The binder covered a largely hydrophobic, helical patch on a NadR/Ttd14 AAA domain-containing protein, along with neighbouring loops that carry acidic side chains. Every structure and outcome described here was computed, and none came from a binding measurement.

Target sequence: MKVLVLTGPESSGKSWLAEQLQARFGGRVVGEYVRHFIDEQRRDTCYADIPAIARGQLAWEDAARAERPALLILDTHLLSNILWSRILFGDCPDWLEPALLRRRYDLHLLLSPEGVAWSADGQRCQPELAQRQAFHRECQAWLERHRQPYRAIAGDWAERRRQAFAAVQGLLQDG

Starting design, a 63-residue minibinder: MSSGGRTPRERLAEFYKRRLLALFRSGDFARYKRLFPEFKRLFKDSPEFREFTRELFRLWFRS

Backbone model:
């Protein structure tokens, strides 16, 4: 079983790329539990919900790992929960980072928000872009600090698909 | 006295919320992380804090 993680800011194409990869290579896709939690609770989510959201994310990952797919594609993992908790609220539950570091992930694809920024149309003056760029830097810094295997994914949609396909092809060939 | 005006505490909360949202939207998470504990300390367990954390969730998880 190879475990692939799509990581990076919102609106960087993680879900789209997960679908492209699954269509090309097969495998099991696990989505972002926090969105399920928000939809299921029928109330505004708040700071106190973070431990339950993190437990739910791990439960989804563990259930998918138990299926033993040849390729497991995680549309984010616990790093996202750690980072957005720290960004939004200045902390996260102490058990999150150790729980993440005890797990094995074979490759991270780190999606840049900036691939559209090199577009000639110049539509990149949004405050959300600056927020997404900051999150992308936090992802990269964490992956590098903890020596996690990753490939940077950037450019337009066709370039991202090509880069991701090459990375996953190599991952599956390494056995 | 004007019962329709905001209290000094409500104005202070609005000041923190506006500044924190500006830092959040600009991606200045370093300054955000330094200022947020002050807001949390002053307004923890208040309606202002709960409403702000709900707003942050809505903003962050907007696709």
């Amino acid at each position: 079983m190879k475990v692939l993680v799509l990581t990076g800011p919102e609106s960087s194409g993680k879900s789209w790329l997960a679908e492209q990869l699954q269509a090309r290579f097969g495998g099991r896709v696990v989505g972002e539990y926090v969105r399920h939690f928000i939809d299921e609770q029928r109330r505004d989510t708040c700071y106190a919900d973070i431990p339950a959201i993190a437990r739910g994310q791990l439960a989804w990952e563990d259930a998918a790992r138990a299926e033993r797919p040849a390729l497991l594609i995680l549309d984010t993992h616990l790093l996202s929960n750690i980072l957005w908790s720290r960004i939004l609220f200045g902390d996260c539950p102490d058990w999150l980072e150790p729980a993440l570091l005890r797990r094995r992930y074979d490759l991270h694809l780190l999606l840049s928000p900036e691939g559209v920024a090199w577009s000639a149309d110049g539509q990149r003056c949004q405050p959300e872009l600056a927020q997404r760029q900051a999150f992308h830097r936090e992802c990269q810094a964490w992956l590098e600090r903890h020596r996690q295997p990753y490939r940077a994914i950037a450019g337009d949609w066709a370039e991202r698909r090509r880069q991701a396909f090459a990375a996953v092809q190599g991952l599956l060939q390494d056995g | 006295m004007s019962s329709g005006g905001r209290t000094p505490r409500e104005r202070l909360a609005e000041f923190y919320k506006r500044r924190l949202l500006a830092l959040f939207r600009s991606g200045d998470f370093a300054r955000y992380k330094r200022l947020f504990p002050e807001f949390k300390r002053l307004f923890k367990d208040s309606p202002e804090f709960r409403e702000f954390t709900r707003e942050l969730f809505r903003l962050w998880f907007r696709s």

Target W84, I87, L88 and F89 formed the middle of the patch. The binder's third helix laid T53, L56, F57, W60 and F61 across it, while F24 on the first helix and F29, Y32 and F36 on the second added further packing.

Round 1 tested K40Y in the second helix, which was predicted to be harmful. The lysine had formed a salt bridge with target D91 and had both packed against and hydrogen-bonded to target Y47. The mutant could not be placed reliably on the target, so its contacts were unknown, but losing the charge pair was a plausible cause.

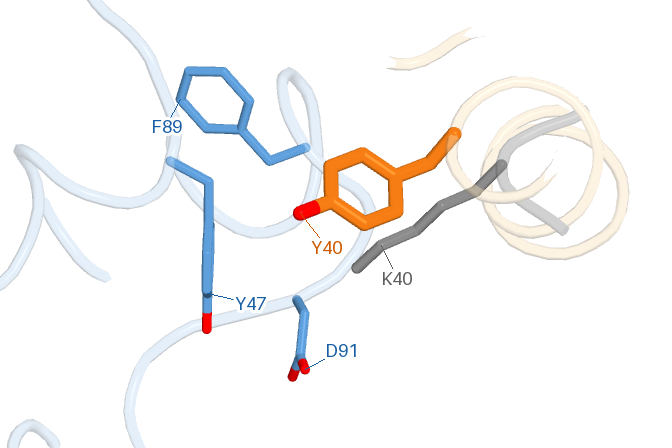
K40Y is shown with the old side chain in gray, the new one in orange, and target Y47, F89 and D91 in blue. Dashes in these pictures mark polar contacts in a single prediction; the text goes by what most predictions agree on, which may be fewer bonds.

In round 2, T53F/R62S gave a predicted loss. Binder T53 had rested against target F89, while R62, just past the third helix, only grazed target R35. No dependable binding geometry emerged. A phenyl ring may have been too bulky at position 53, although the two mutations could not be judged separately.

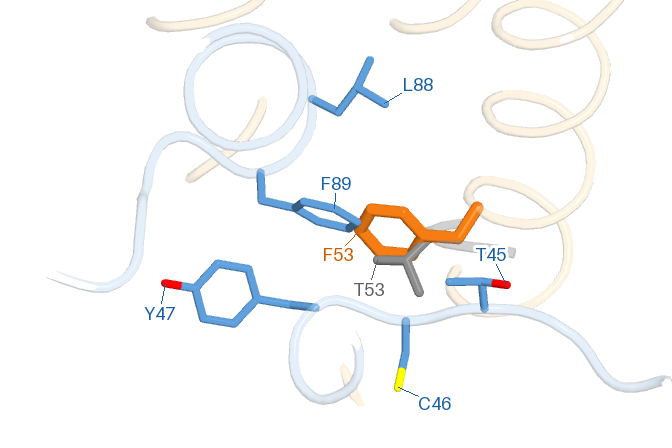
T53F is shown with target T45, C46, Y47, L88 and F89.

Round 3 combined F29L/T53I, and predicted binding was reduced. Binder F29 had lain against target I87, Q131 and A134. The mutant's placement was again uncertain, leaving it open whether the missing ring, the replaced threonine or both were responsible.

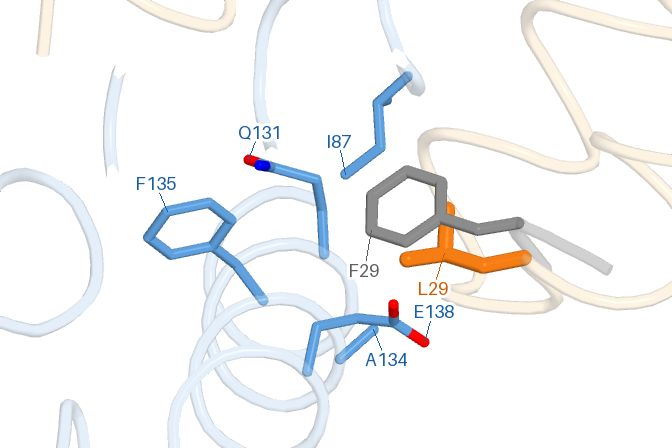
F29L is shown with target I87, Q131, A134, F135 and E138.

L56A, in round 4, was predicted to be neutral and was not kept. The leucine had touched target L88 and F89, whereas alanine reached only L88. Binder K40 also lost its hydrogen bond to target Y47. A large side chain seemed dispensable at position 56, perhaps because other binder residues still covered target F89.

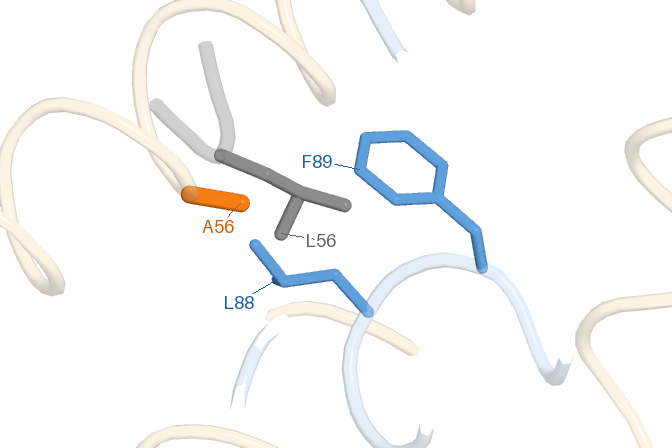
L56A is shown beside target L88 and F89.

Round 5 introduced F57M, which was expected to help. The phenylalanine had packed against target T45, C46, I53, W84 and F89. Methionine gave up target C46 and I53 but reached L88. Elsewhere, binder F24 gained target I87, binder F36 gained target G90, and the hydrogen bond from binder Y32 moved from the backbone of target L88 to that of I87. A flexible hydrophobic chain may have fitted this spot more easily than a rigid ring. The mutant became the parent.

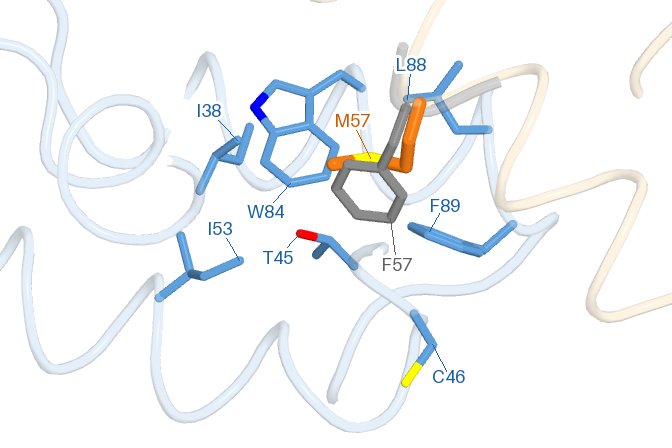
F57M is shown among target T45, C46, I53, W84, L88 and F89.

In round 6, R54A in the third helix produced a large predicted gain. In the parent, the arginine had formed a salt bridge with target D44, and alanine kept only the packing against that residue. Binder Y32 returned to target L88, and binder K40 recovered a hydrogen bond to target Y47 that had lapsed with F57M. Exposed salt bridges often contribute little, and removing the long side chain may have let the helix settle better. R54A/F57M was carried forward as the parent.

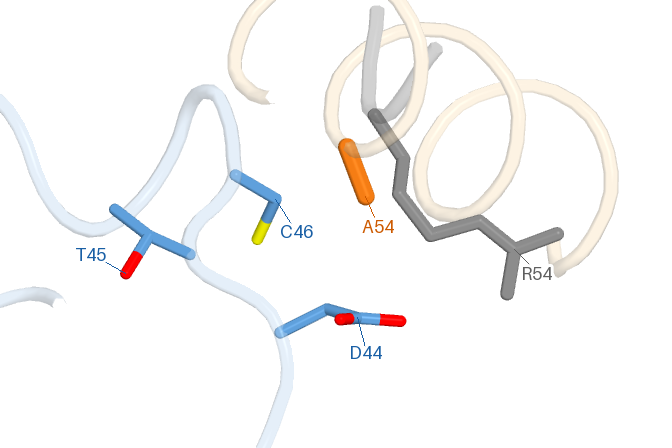
R54A is shown next to target D44, T45 and C46.

Round 7 tried T53I alone, and it was predicted to be strongly deleterious. In this parent, the threonine hydrogen-bonded to the backbone of target Y47 and packed against Y47 and F89. Isoleucine retained only F89, and binder K40 also lost its hold on target Y47. The position appeared to suit a small side chain with a hydroxyl, which could satisfy a backbone polar group as isoleucine could not.

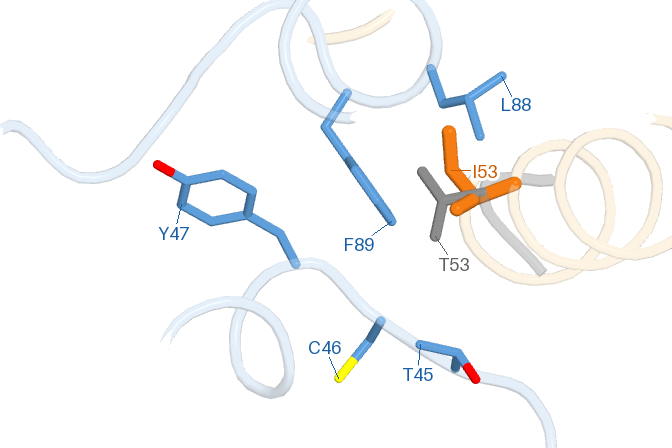
T53I is shown with target T45, C46, Y47, L88 and F89.

With M57R/R62A in round 8, predicted binding was sharply reduced. The methionine had contacted target T45, W84 and F89. Arginine left both aromatic residues for target D44, T45 and L88, hydrogen-bonding to the T45 backbone, and the whole binder shifted. Binder position 62 merely traded a marginal contact with target R35 for one with Q126. Placing a charge on a hydrophobic surface was the likelier problem, though neither mutation was tested alone.

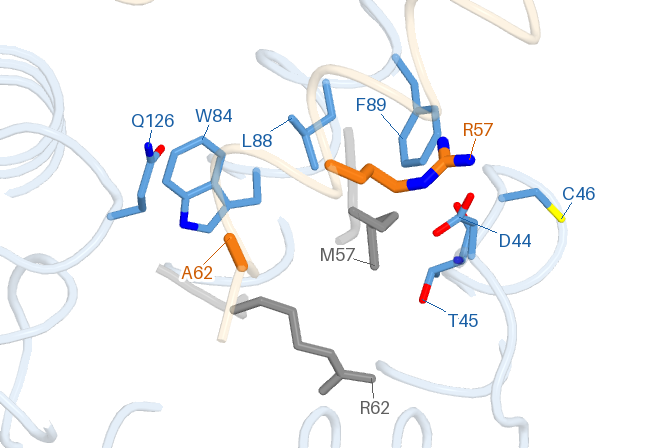
M57R/R62A is shown with target D44, T45, W84, L88, F89 and Q126.

Round 9 made F24H, which was expected to hurt considerably. The phenylalanine had packed against target L88 and Q131, with its backbone hydrogen-bonded to Q131. Histidine packed against Q131 and bonded to it through the side chain, but no longer reached L88. The smaller, more polar ring may have suited the site poorly, although the contacts alone did not explain so large a change.

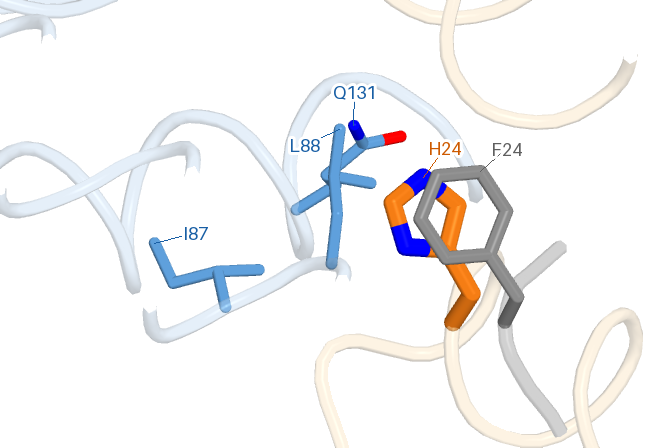
F24H is shown near target I87, L88 and Q131.

F61L/R62Q, in round 10, brought a large predicted loss. Binder F61, at the end of the third helix, had packed against target V34, R35, I38 and W84. Leucine kept V34, I38 and the hydrogen bond from its own backbone to R35, but lost the packing with R35 and W84. Binder K40 and F49 also parted from target Y47. Binder position 62 stayed peripheral, which pointed to the missing ring without isolating it.

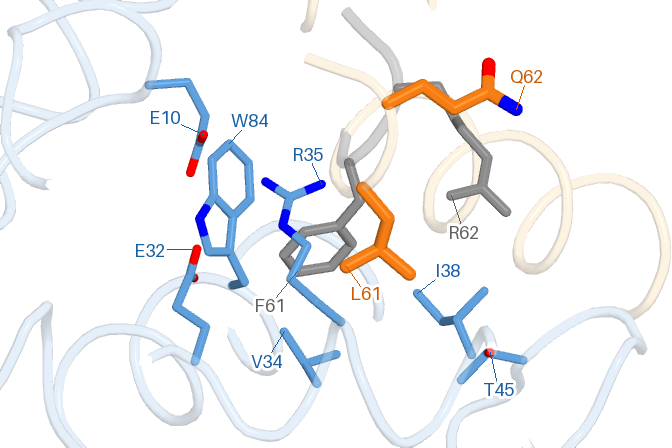
F61L/R62Q is shown with target V34, R35, I38 and W84.

Round 11 tested F61V, and it was predicted to be harmful. Valine still met target V34 and I38 but lost W84 and R35, including the backbone hydrogen bond. Farther away, binder K40 lost target Y47 and D91. This single mutation suggested that hydrophobicity was not enough, and that the ring's reach was needed to span the site.

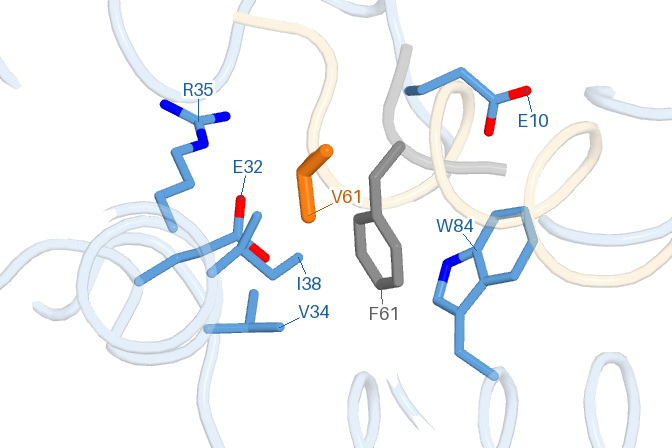
F61V is shown facing target V34, R35, I38 and W84.

In round 12, T53M was predicted to be very harmful. Like isoleucine, methionine packed against target F89 but lost both the packing and the backbone hydrogen bond with target Y47. Binder K40 again came away from target Y47 and D91. Since a flexible chain fared as poorly as a branched one, threonine's small size or its hydroxyl probably mattered most.

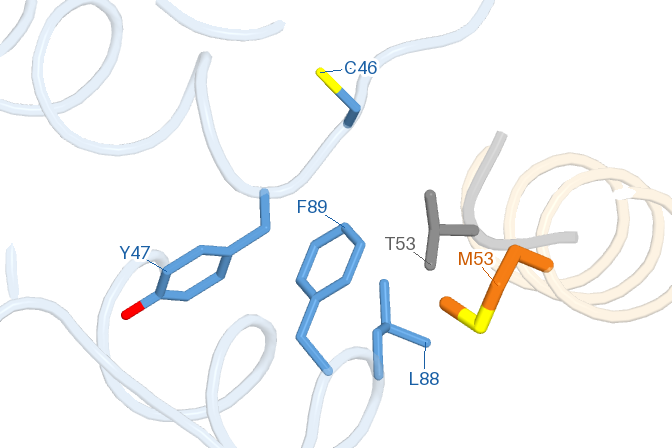
T53M is shown with target C46, Y47, L88 and F89.

Round 13 introduced F61Q, and predicted binding was greatly reduced. Of the phenylalanine's partners, glutamine kept only target I38, and binder K40 lost its links to target Y47 and D91. A new backbone hydrogen bond between binder R25 and target Q131, also seen with F61V, did not compensate. A polar amide was presumably a poor match for the nonpolar surface of target V34, I38 and W84.

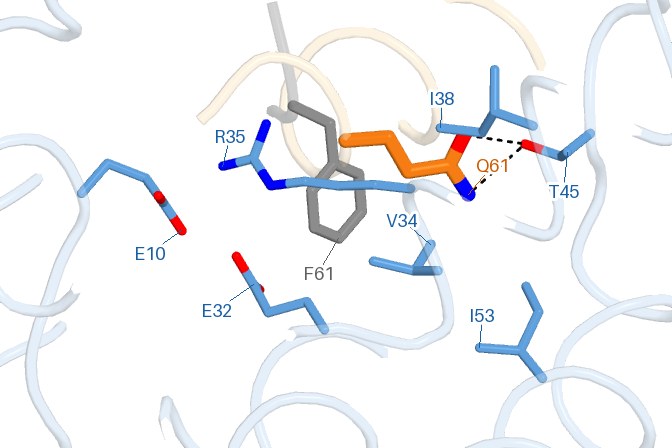
F61Q is shown near target V34, R35, I38, T45 and I53.

R58N, in the third helix, left predicted binding essentially unchanged in round 14. The arginine's salt bridge with target D44 gave way to a glancing contact, and binder F61 stopped packing against target R35. As in round 6, a charge pair with target D44 appeared unnecessary. The parent was retained.

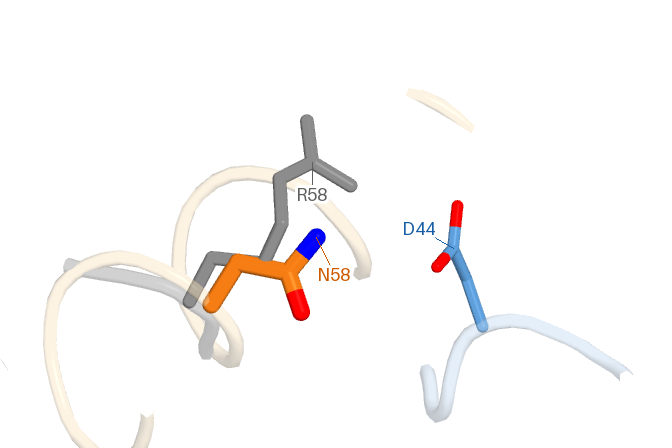
R58N is shown beside target D44.

Round 15 paired S26H/F49R, a combination expected to hurt. Binder position 26, in the first helix, remained at the fringe, brushing target A130 and Q131 instead of P127 and A130. In the third helix, binder F49 had packed against target Y47, whereas arginine found no lasting partner. Binder K40 also lost its hydrogen bond to target Y47. Weaker coverage of that tyrosine was a reasonable explanation, but the histidine could have contributed.

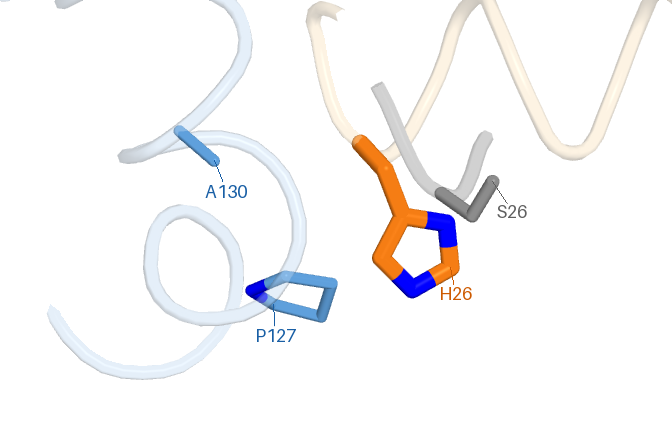
S26H is shown with target P127 and A130.

In round 16, S26N was predicted to be harmless. Serine had only skimmed target P127 and A130, and asparagine only skimmed P127, consistent with a position that did little at the interface. The mutation was not carried forward.

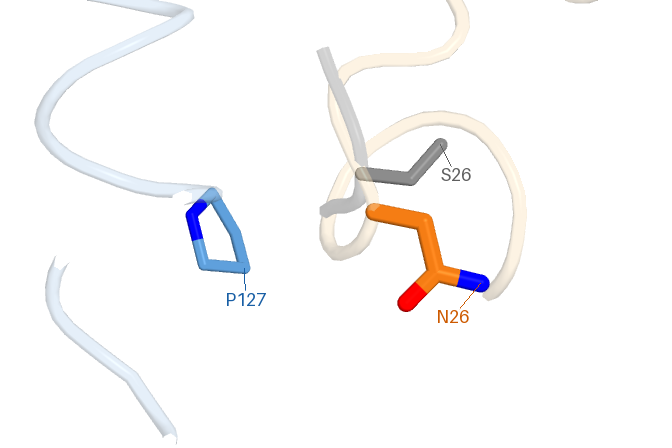
S26N is shown next to target P127.

Round 17 tested F24Y/R25F in the first helix, and predicted binding was improved. Tyrosine made a side-chain hydrogen bond to target Q131, replacing the phenylalanine's backbone bond to Q131 and its packing against L88 and Q131. Binder R25 had scarcely reached target P127 and E128, while the new phenylalanine packed against P127. Aromatic rings often sit favorably on proline, but the gain could not be assigned to either mutation. F24H had also bonded to target Q131 and lost L88, so those changes alone explained neither outcome. Both mutations were kept.

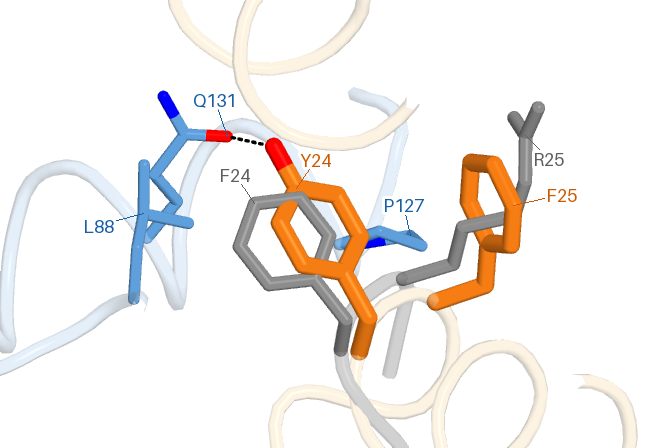
F24Y/R25F is shown with target L88, P127 and Q131.

The best design overall was F24Y/R25F/R54A/F57M, with a confidently modelled interface and a large predicted gain over the start.

Final sequence: MSSGGRTPRERLAEFYKRRLLALYFSGDFARYKRLFPEFKRLFKDSPEFREFTAELMRLWFRS

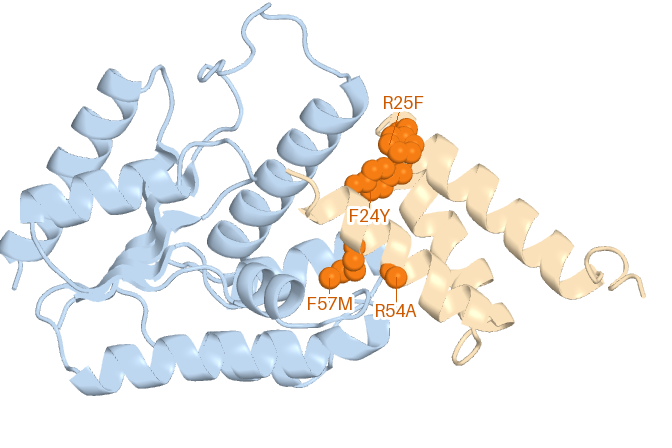
The final complex is shown with the target in pale blue, the binder in pale orange, and the side chains that differ from the start as orange spheres.

Against this target, the predictions favored a hydrophobic third helix covering target W84, L88 and F89. Binder position 61 did best as phenylalanine, spanning target V34, R35, I38 and W84. Position 57 preferred methionine to phenylalanine, and position 53 preferred threonine, which bonded to the backbone of target Y47. Binder Y32, F36 and W60 also lay on the central patch, but were never varied.

Around that core, the predictions favored lysine at binder position 40, opposite target D91, and alanine over arginine at 54. They also favored the binder pair Y24 and F25, facing target Q131 and P127. Keeping binder F29 and F49 had support only from double mutants, while positions 26, 56 and 58 each tolerated a substitution. The changes to avoid were larger hydrophobic residues at 53, smaller or polar ones at 61, histidine at 24, tyrosine at 40 and probably a charge at 57. Salt bridges to target D44 brought no predicted benefit.